# Antibody swaps against a DUF2171 domain-containing protein

The target is a bacterial DUF2171 domain-containing protein, possibly a single domain of it: MPDTSQIKEHMDVISSDKKTVGKVDHLEGADKIKLTKQSSPDGDHHHFIPVAWIDHVDQHVHLTKSGADITAHWEHEGRK

The starting antibody Fv, numbered sequentially along each chain: VH: EVQLVQSGAEVKKPGASVKVSCKASGYTSDTYTMYWVRQAPGQGLEWIGEIYSALLVTNFNEKFKSRATLTVDTSTSTAYLELSSLRSEDTAVYYCARRHGDVYWGQGTLVTVSS VL: DIQMTQSPSSLSASVGDRVTITCKASQNIYNYLAWFQQKPGKAPKGLIRSGSKLQSGVPSRFSGSGSGTDFTLTISSLQPEDFATYYCQQYYGGTGTFGQGTKVEIK

Folding the sequences together gives this model.
Amino acid sequence: MPDTSQIKEHMDVISSDKKTVGKVDHLEGADKIKLTKQSSPDGDHHHFIPVAWIDHVDQHVHLTKSGADITAHWEHEGRK
Amino acid sequence: EVQLVQSGAEVKKPGASVKVSCKASGYTSDTYTMYWVRQAPGQGLEWIGEIYSALLVTNFNEKFKSRATLTVDTSTSTAYLELSSLRSEDTAVYYCARRHGDVYWGQGTLVTVSS
Amino acid sequence: DIQMTQSPSSLSASVGDRVTITCKASQNIYNYLAWFQQKPGKAPKGLIRSGSKLQSGVPSRFSGSGSGTDFTLTISSLQPEDFATYYCQQYYGGTGTFGQGTKVEIK
């Protein structure tokens, strides 16, 4: 499992095809990254990506999946 | 405030293609969804498809998927819809709309397809 | 495909009336729902986003409620300028299906 201790609020999340997917809001539970609503496609909703998709973390959170795969499969905010 | 200005009216023959432009101004965000909607005379709104600016991911209404192409040119802040193999039932006003929080609409582009 | 059904298709009301328009989704769309107003010969105008959030510059007599599959647009006191057709749109899951529209006529 990738080390999530280095993940901080406002870090960019980068797809495998090197596009910015969004920004970290916070870690949700043990297994998800919550992205900010401002960095979402509609500007109004958080999305969640599994920590299992992390390739590595440096100044950014790098994912193993392409931008298209991420938006097709990411979890959206339910009722909040 | 965002303003969307679309290209002018088009008259086309069946089998041709049309490319409608939508230029955004008064706006600084590079994260948005641009979508395209058409309205045939006397009819409701029909969603064609969308492009998510940050990832350039597109999604289409299946009805249009084989004939529609959505692109953006970030250097000119202009989005494009290209619709090919036109038929008379494609006669409609075509709108662009931009979502990031609030939604803003272009003024519409009449495309008339007639023999 | 997510289908959106509006009710009623049309209505007539007087200035000052409370008007409600409903929209039903064929599956759960959470709060991914917007409402638009369109006057004859004009582009649609955004009213409500995320089910209940009022868009900037829209009068407070407009409100939206609901979540899941059932949504309502309310005009608390109808004004002469509110004569228009109203549309709901879902934008859940990468599609943007519109309802068929509701024409509001002023008596």

All structures and binding outcomes here come from computed models of the complex, not from measurements.

## Light-chain Y92D

With the starting design as the template, what happens when aspartate replaces this CDR-L3 tyrosine?

Prediction: The mutant scores level with the template, which stays unchanged. The tyrosine rests against target H76, whereas the aspartate forms a salt bridge with target R79. The new charge pair may make up for the lost ring contact.

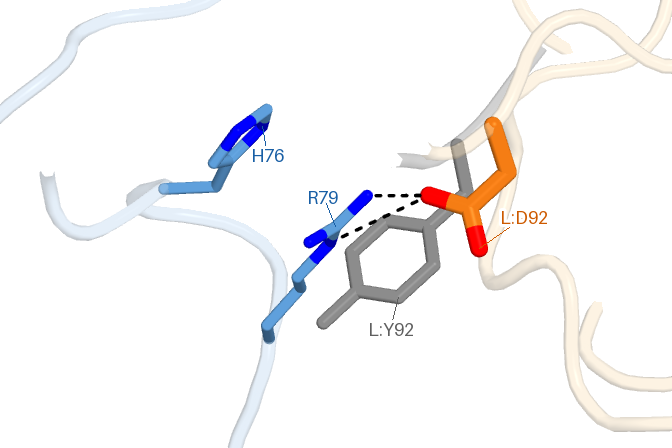
Light-chain Y92D is shown with the old side chain gray, the new one orange, and target H76 and R79 blue. Here and below, any dashes link polar atoms that lie close in one sampled model; the text goes by what most predictions agree on, which may be fewer bonds.

## Heavy-chain Y32I

How does isoleucine fare in place of this CDR-H1 tyrosine?

Prediction: It scores about the same as the template and is not kept. Both side chains only graze target P41, so the modelled contact hardly changes.

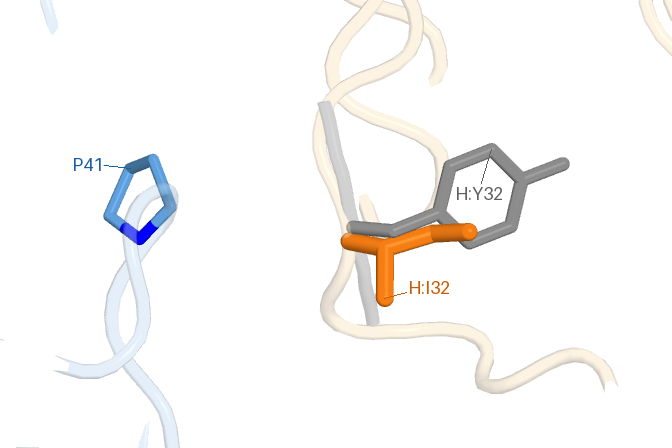
Heavy-chain Y32I appears beside target P41.

## Heavy-chain Y52V

What follows from shrinking this CDR-H2 tyrosine to valine?

Prediction: Mutant and template score alike, and tyrosine stays. It lies against target P41 and T71 and hydrogen-bonds to the backbone of target S39, while valine retains only the P41 contact. Heavy-chain L55 also loses touch with target G67. In possible compensation, heavy-chain H100 gains a hydrogen bond to the target S40 backbone, and light-chain Y91 meets target H45.

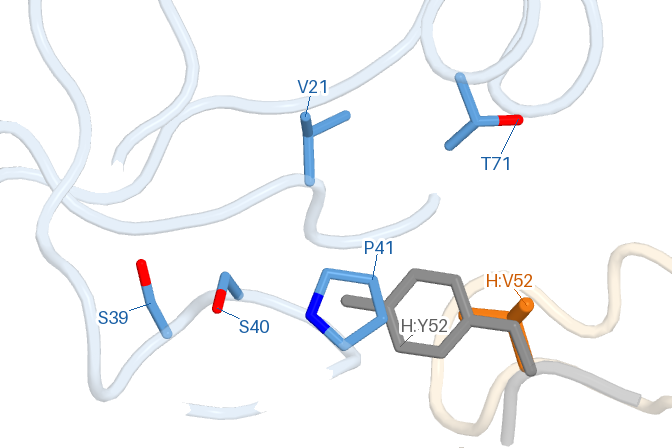
Heavy-chain Y52V is drawn with target V21, S39, S40, P41 and T71.

## Light-chain Y92S

How does a small, polar serine compare with tyrosine in CDR-L3?

Prediction: This mutant scores on a par with the template and is set aside. The ring's contact with target H76 gives way to a backbone hydrogen bond with the same residue, and light-chain Y32 gains a hydrogen bond to target H47. Together with the aspartate result, this suggests that position 92 does not need a ring.

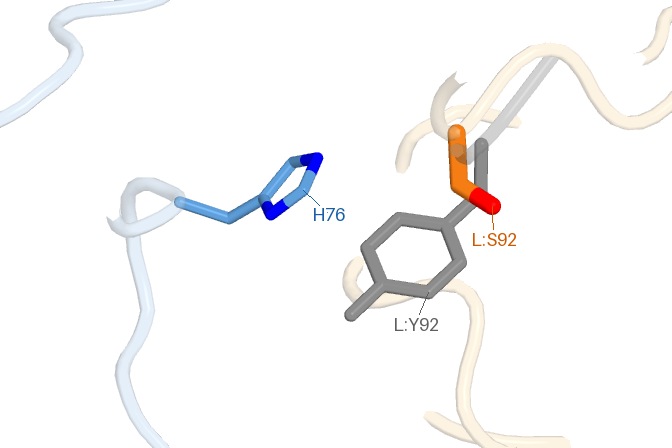
Light-chain Y92S appears with target H76.

## Heavy-chain L55K

What does lysine do in place of this CDR-H2 leucine?

Prediction: It scores far below the template and is dropped. Leucine nestles against target K19, V21 and G67. The mutant yields no reliable binding arrangement, so its contacts cannot be read. Plausibly, a positive charge sits poorly beside the target's positive K19 and nonpolar V21.

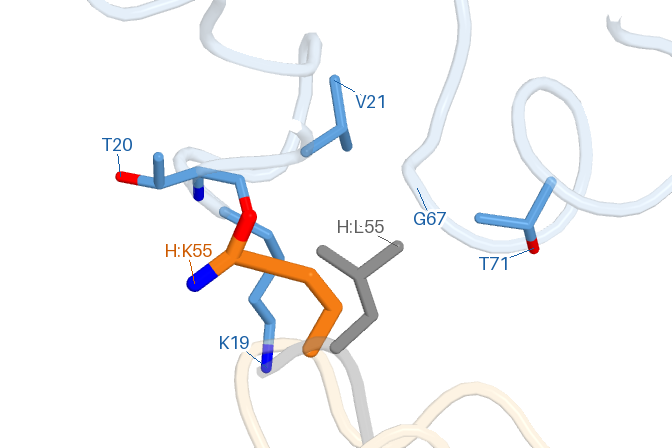
Heavy-chain L55K is shown with target K19, T20, V21, G67 and T71.

## Light-chain Y32T

What is the effect of trading this CDR-L1 tyrosine for threonine?

Prediction: The mutant scores even with the template, so nothing carries forward. Tyrosine leans on target H45 and H76, which the shorter threonine scarcely reaches. The contacts do not explain why this loss is tolerated.

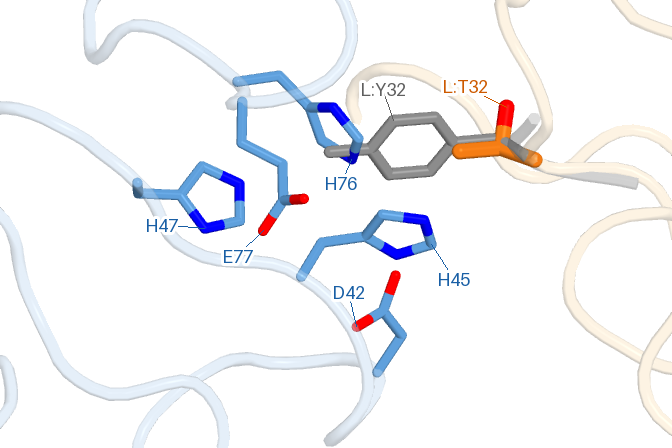
Light-chain Y32T is drawn with target D42, H45, H47, H76 and E77.

## Heavy-chain T31S

Serine is threonine minus a methyl group. How does that swap fare in CDR-H1?

Prediction: It scores much like the template, and threonine remains. Both residues sit against target S39, and serine adds hydrogen bonds to the backbone of target S39 and S40. Such bonds may bring little net gain because they replace bonds to water.

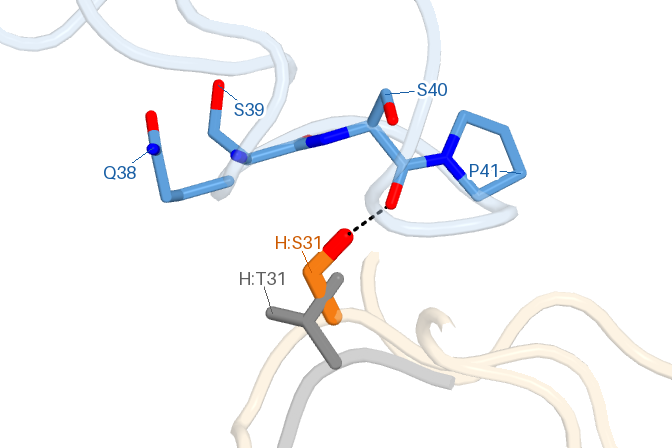
Heavy-chain T31S appears with target Q38, S39, S40 and P41.

## Heavy-chain A54I

What happens when this CDR-H2 alanine grows into isoleucine?

Prediction: The mutant scores above the template and becomes the new template. Old and new side chains alike only brush target K19 and T20. Elsewhere, light-chain Y91 gains contact with target H45, while heavy-chain L55 loses target G67. A larger, branched side chain may help settle the loop, but the direct contacts do not account for the gain.

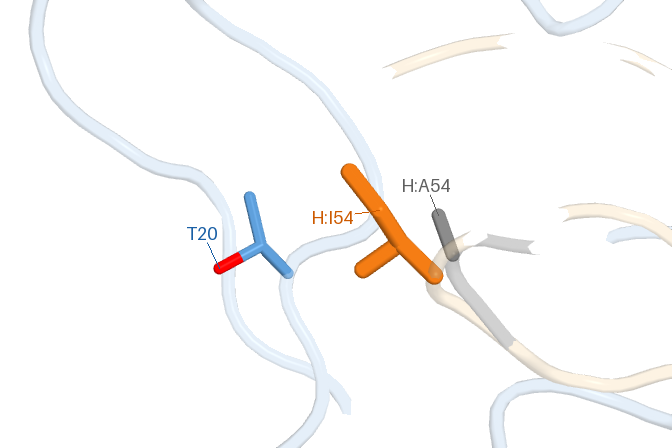
Heavy-chain A54I is shown beside target T20.

## Light-chain S52T

With heavy-chain I54 now in place, what does threonine do at this CDR-L2 position?

Prediction: The swap scores level with the template and is not retained. Neither serine nor threonine makes lasting contact with the target, so the extra methyl group probably has little to act on.

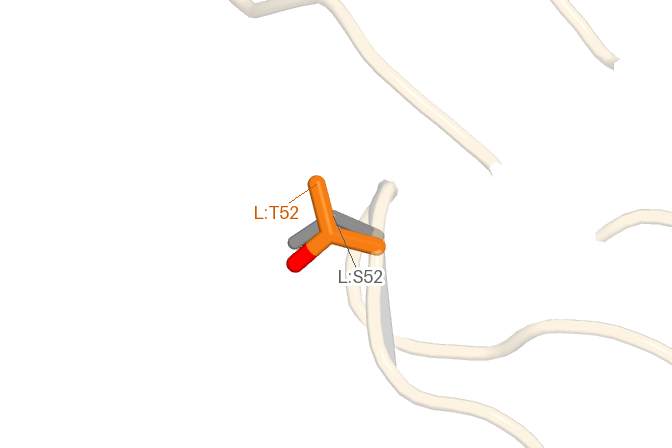
Light-chain S52T is shown with no target residue near enough to draw.

## Light-chain R49I

How does the design respond when this framework arginine becomes isoleucine?

Prediction: It scores below the template, so arginine stays. Arginine lies against target D44 and forms a salt bridge with it, whereas the uncharged isoleucine hardly reaches it. Light-chain K53 picks up a salt bridge to D44, apparently without making good the loss. A framework residue can thus be a working part of the interface.

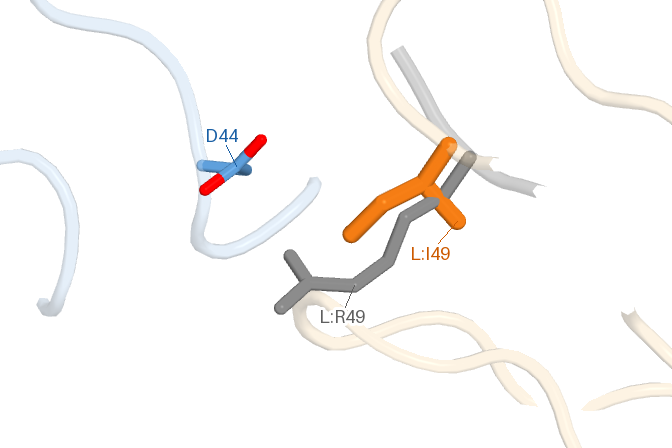
Light-chain R49I appears with target D44.

## Heavy-chain Y32F

What comes of removing the hydroxyl from this CDR-H1 tyrosine?

Prediction: Phenylalanine scores below the template and is not adopted. Either ring just skims target P41, and heavy-chain L55 gains contacts with target G67 and T71. These changes leave the drop unexplained. Isoleucine also lacks the hydroxyl and was neutral on the earlier template, so a simple need for that group does not fit.

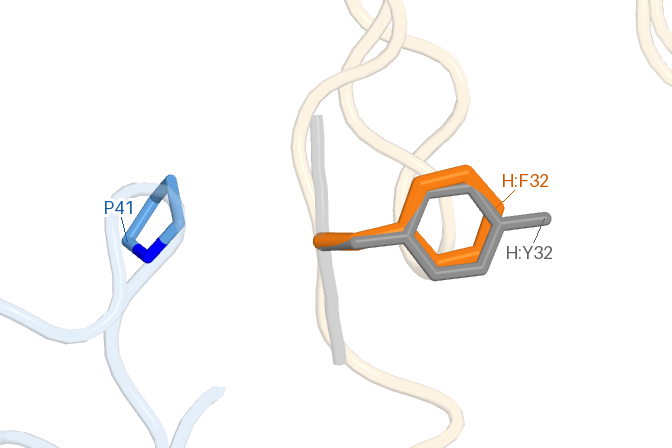
Heavy-chain Y32F is drawn beside target P41.

## Light-chain Y32Q

How does glutamine compare with tyrosine at this CDR-L1 position?

Prediction: The mutant scores far below the template, which keeps its tyrosine. Both residues rest on target H45, and heavy-chain L55 again gains target G67 and T71, so the contacts offer no clear cause. Threonine was tolerated on the earlier template, which hints that the trouble lies with glutamine itself or the changed background, more than with losing the ring.

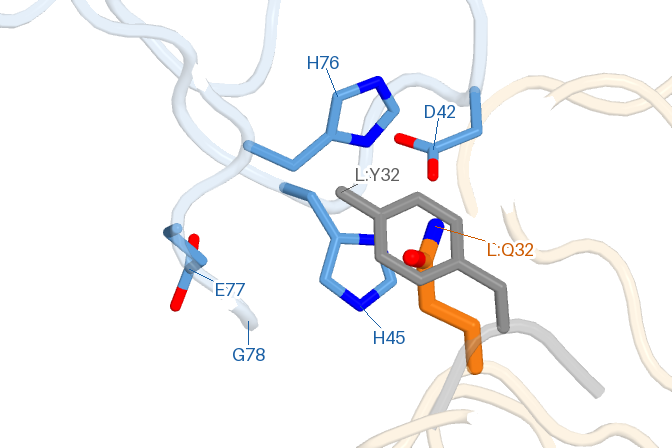
Light-chain Y32Q is shown with target D42, H45, H76, E77 and G78.

## Light-chain K53N

What happens when neutral asparagine replaces this CDR-L2 lysine?

Prediction: The two designs score about equally, and lysine remains. Its positive charge lies near that of target K37, while asparagine has no persistent contact with the target. Any repulsion between the lysines seems too weak to matter, perhaps because both side chains are flexible.

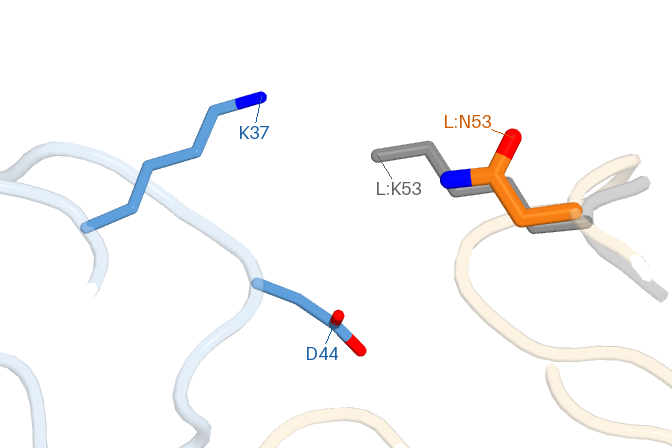
Light-chain K53N appears with target K37 and D44.

## Heavy-chain I54V

What is the effect of trimming the CDR-H2 isoleucine to valine?

Prediction: Valine scores on a par with the template, so isoleucine is retained. Where isoleucine lightly brushes target K19 and T20, valine settles against T20. Given the earlier gain over alanine, either branched, nonpolar side chain appears to suit this position.

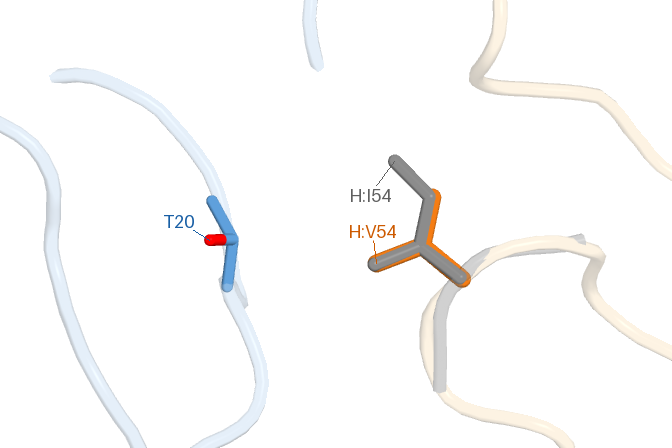
Heavy-chain I54V is drawn with target T20.

## Heavy-chain H100L

How does leucine fare in place of this CDR-H3 histidine?

Prediction: It scores far below the template and is discarded. Histidine fits against target Q38 and G43 and hydrogen-bonds to the Q38 backbone. Leucine's side chain cannot make that bond and merely grazes target D42, which probably accounts for the drop. Light-chain R49 also loses its close fit against target D44. Light-chain K53 gains a salt bridge to D44 and light-chain Y32 meets target H76, but these do not rescue the mutant.

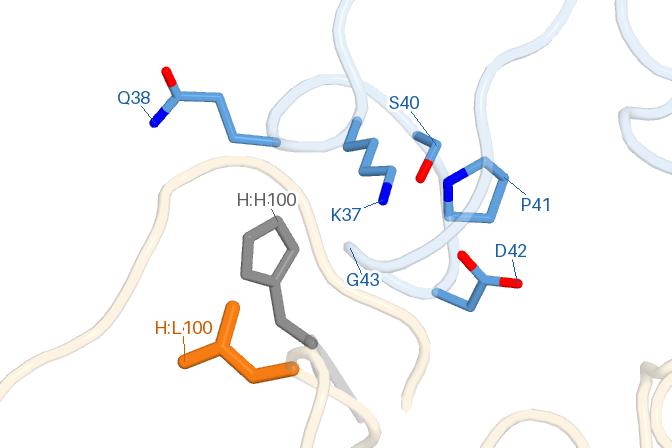
Heavy-chain H100L is shown with target K37, Q38, S40, P41, D42 and G43.

## Light-chain Y30S

What follows when this CDR-L1 tyrosine becomes serine?

Prediction: Scoring above the template, this mutant takes its place, with heavy-chain I54 carried along. Tyrosine lies over target G78 and R79, whereas serine hydrogen-bonds to the backbone of target E77. Nearby, light-chain Y32 gains contact with target H47 and H76, including a hydrogen bond to H47. The smaller residue may let the loop seat more closely against these histidines.

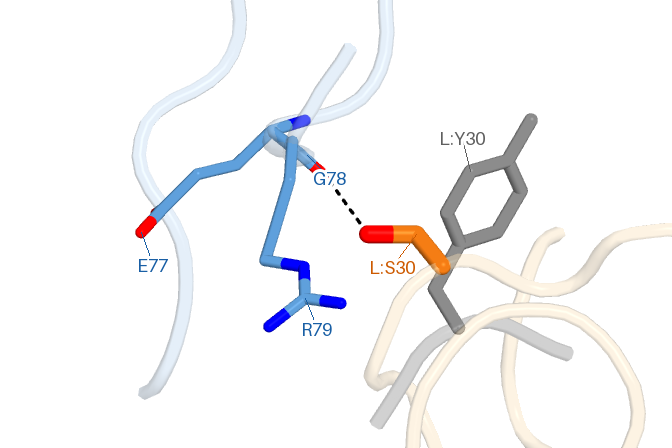
Light-chain Y30S appears with target E77, G78 and R79.

## Heavy-chain G101F

What does phenylalanine do in place of this CDR-H3 glycine?

Prediction: The mutant scores far below the template, and glycine stays. The backbone-to-backbone hydrogen bond with target D42 survives, but heavy-chain T33 loses its hydrogen bonding to target P41, and heavy-chain H100 no longer fits snugly against target Q38. Heavy-chain L55 gains contact with target K19 and G67, and light-chain K53 forms a salt bridge with target D44. The pattern suggests that the bulky ring shifts the heavy chain on the target loop, costing more than the new contacts repay.

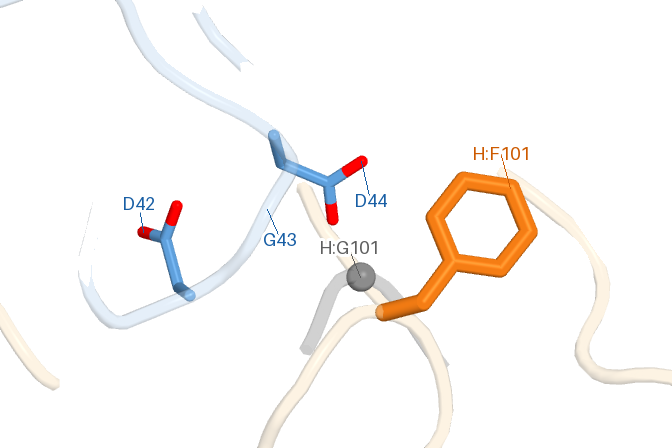
Heavy-chain G101F is drawn with target D42, G43 and D44.

## Heavy-chain L55Q

How does polar but uncharged glutamine compare with this CDR-H2 leucine?

Prediction: Glutamine scores below the template and is not kept. Leucine's nonpolar contact with target V21 becomes a hydrogen bond to that residue's backbone. Heavy-chain I54 moves against target T20, while light-chain Y32 loses its close fit with target H47. Along with the lysine result, this suggests that the site prefers a hydrophobic side chain.

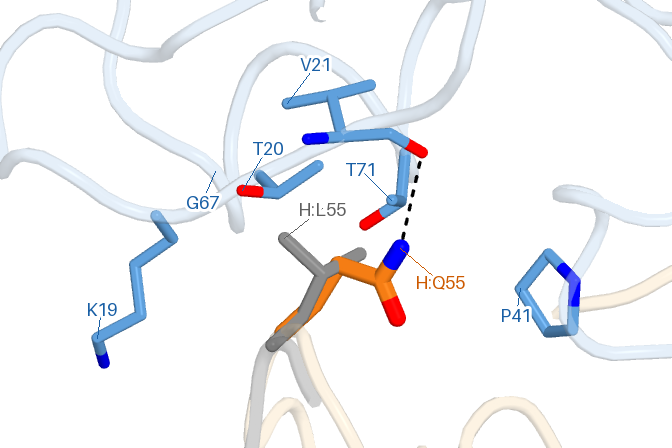
Heavy-chain L55Q is shown with target K19, T20, V21, P41, G67 and T71.

## The final design

The best design carries heavy-chain A54I and light-chain Y30S. It scores far above the starting design, and its interface is predicted with confidence.

Its sequence: VH: EVQLVQSGAEVKKPGASVKVSCKASGYTSDTYTMYWVRQAPGQGLEWIGEIYSILLVTNFNEKFKSRATLTVDTSTSTAYLELSSLRSEDTAVYYCARRHGDVYWGQGTLVTVSS VL: DIQMTQSPSSLSASVGDRVTITCKASQNISNYLAWFQQKPGKAPKGLIRSGSKLQSGVPSRFSGSGSGTDFTLTISSLQPEDFATYYCQQYYGGTGTFGQGTKVEIK

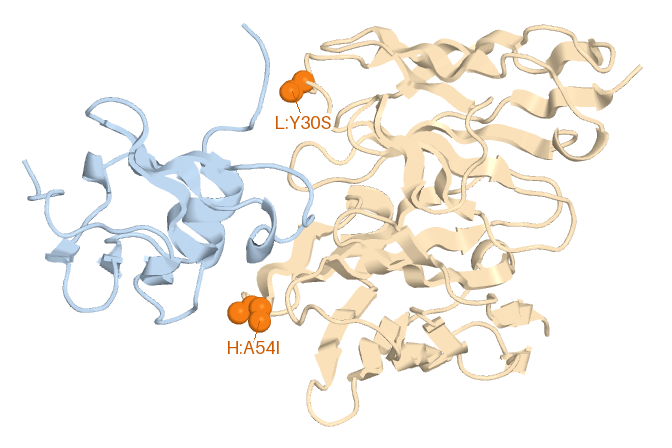
The whole final complex shows the target in pale blue and the binder in pale orange, with the side chains of heavy-chain A54I and light-chain Y30S as orange spheres.

## What this target wants from a binder

The predictions favor a close, polar fit to the target stretch from Q38 to H45. Heavy-chain T33, H100 and G101 hydrogen-bond to its backbone, with histidine preferred at 100 and tiny glycine at 101. Target D44 is best met by a positive partner at light-chain R49, supported by hydrogen bonds from light-chain S50 and Y91.

On one flank, the models favor nonpolar heavy-chain residues: leucine at 55 against target V21, and isoleucine or valine at 54. On the other, they favor a small hydrogen-bonding serine at light-chain 30 beside target E77, with light-chain Y32 against target H45, H47 and H76. Light-chain 52, 53 and 92 and heavy-chain 31 and 52 tolerate the swaps tried.

For predicted binding, the swaps most worth avoiding are heavy-chain L55K, H100L and G101F and light-chain Y32Q, followed by heavy-chain L55Q and Y32F and light-chain R49I. An added hydrogen bond or salt bridge is not enough on its own, since several mutants gain one and still score level with or below the template.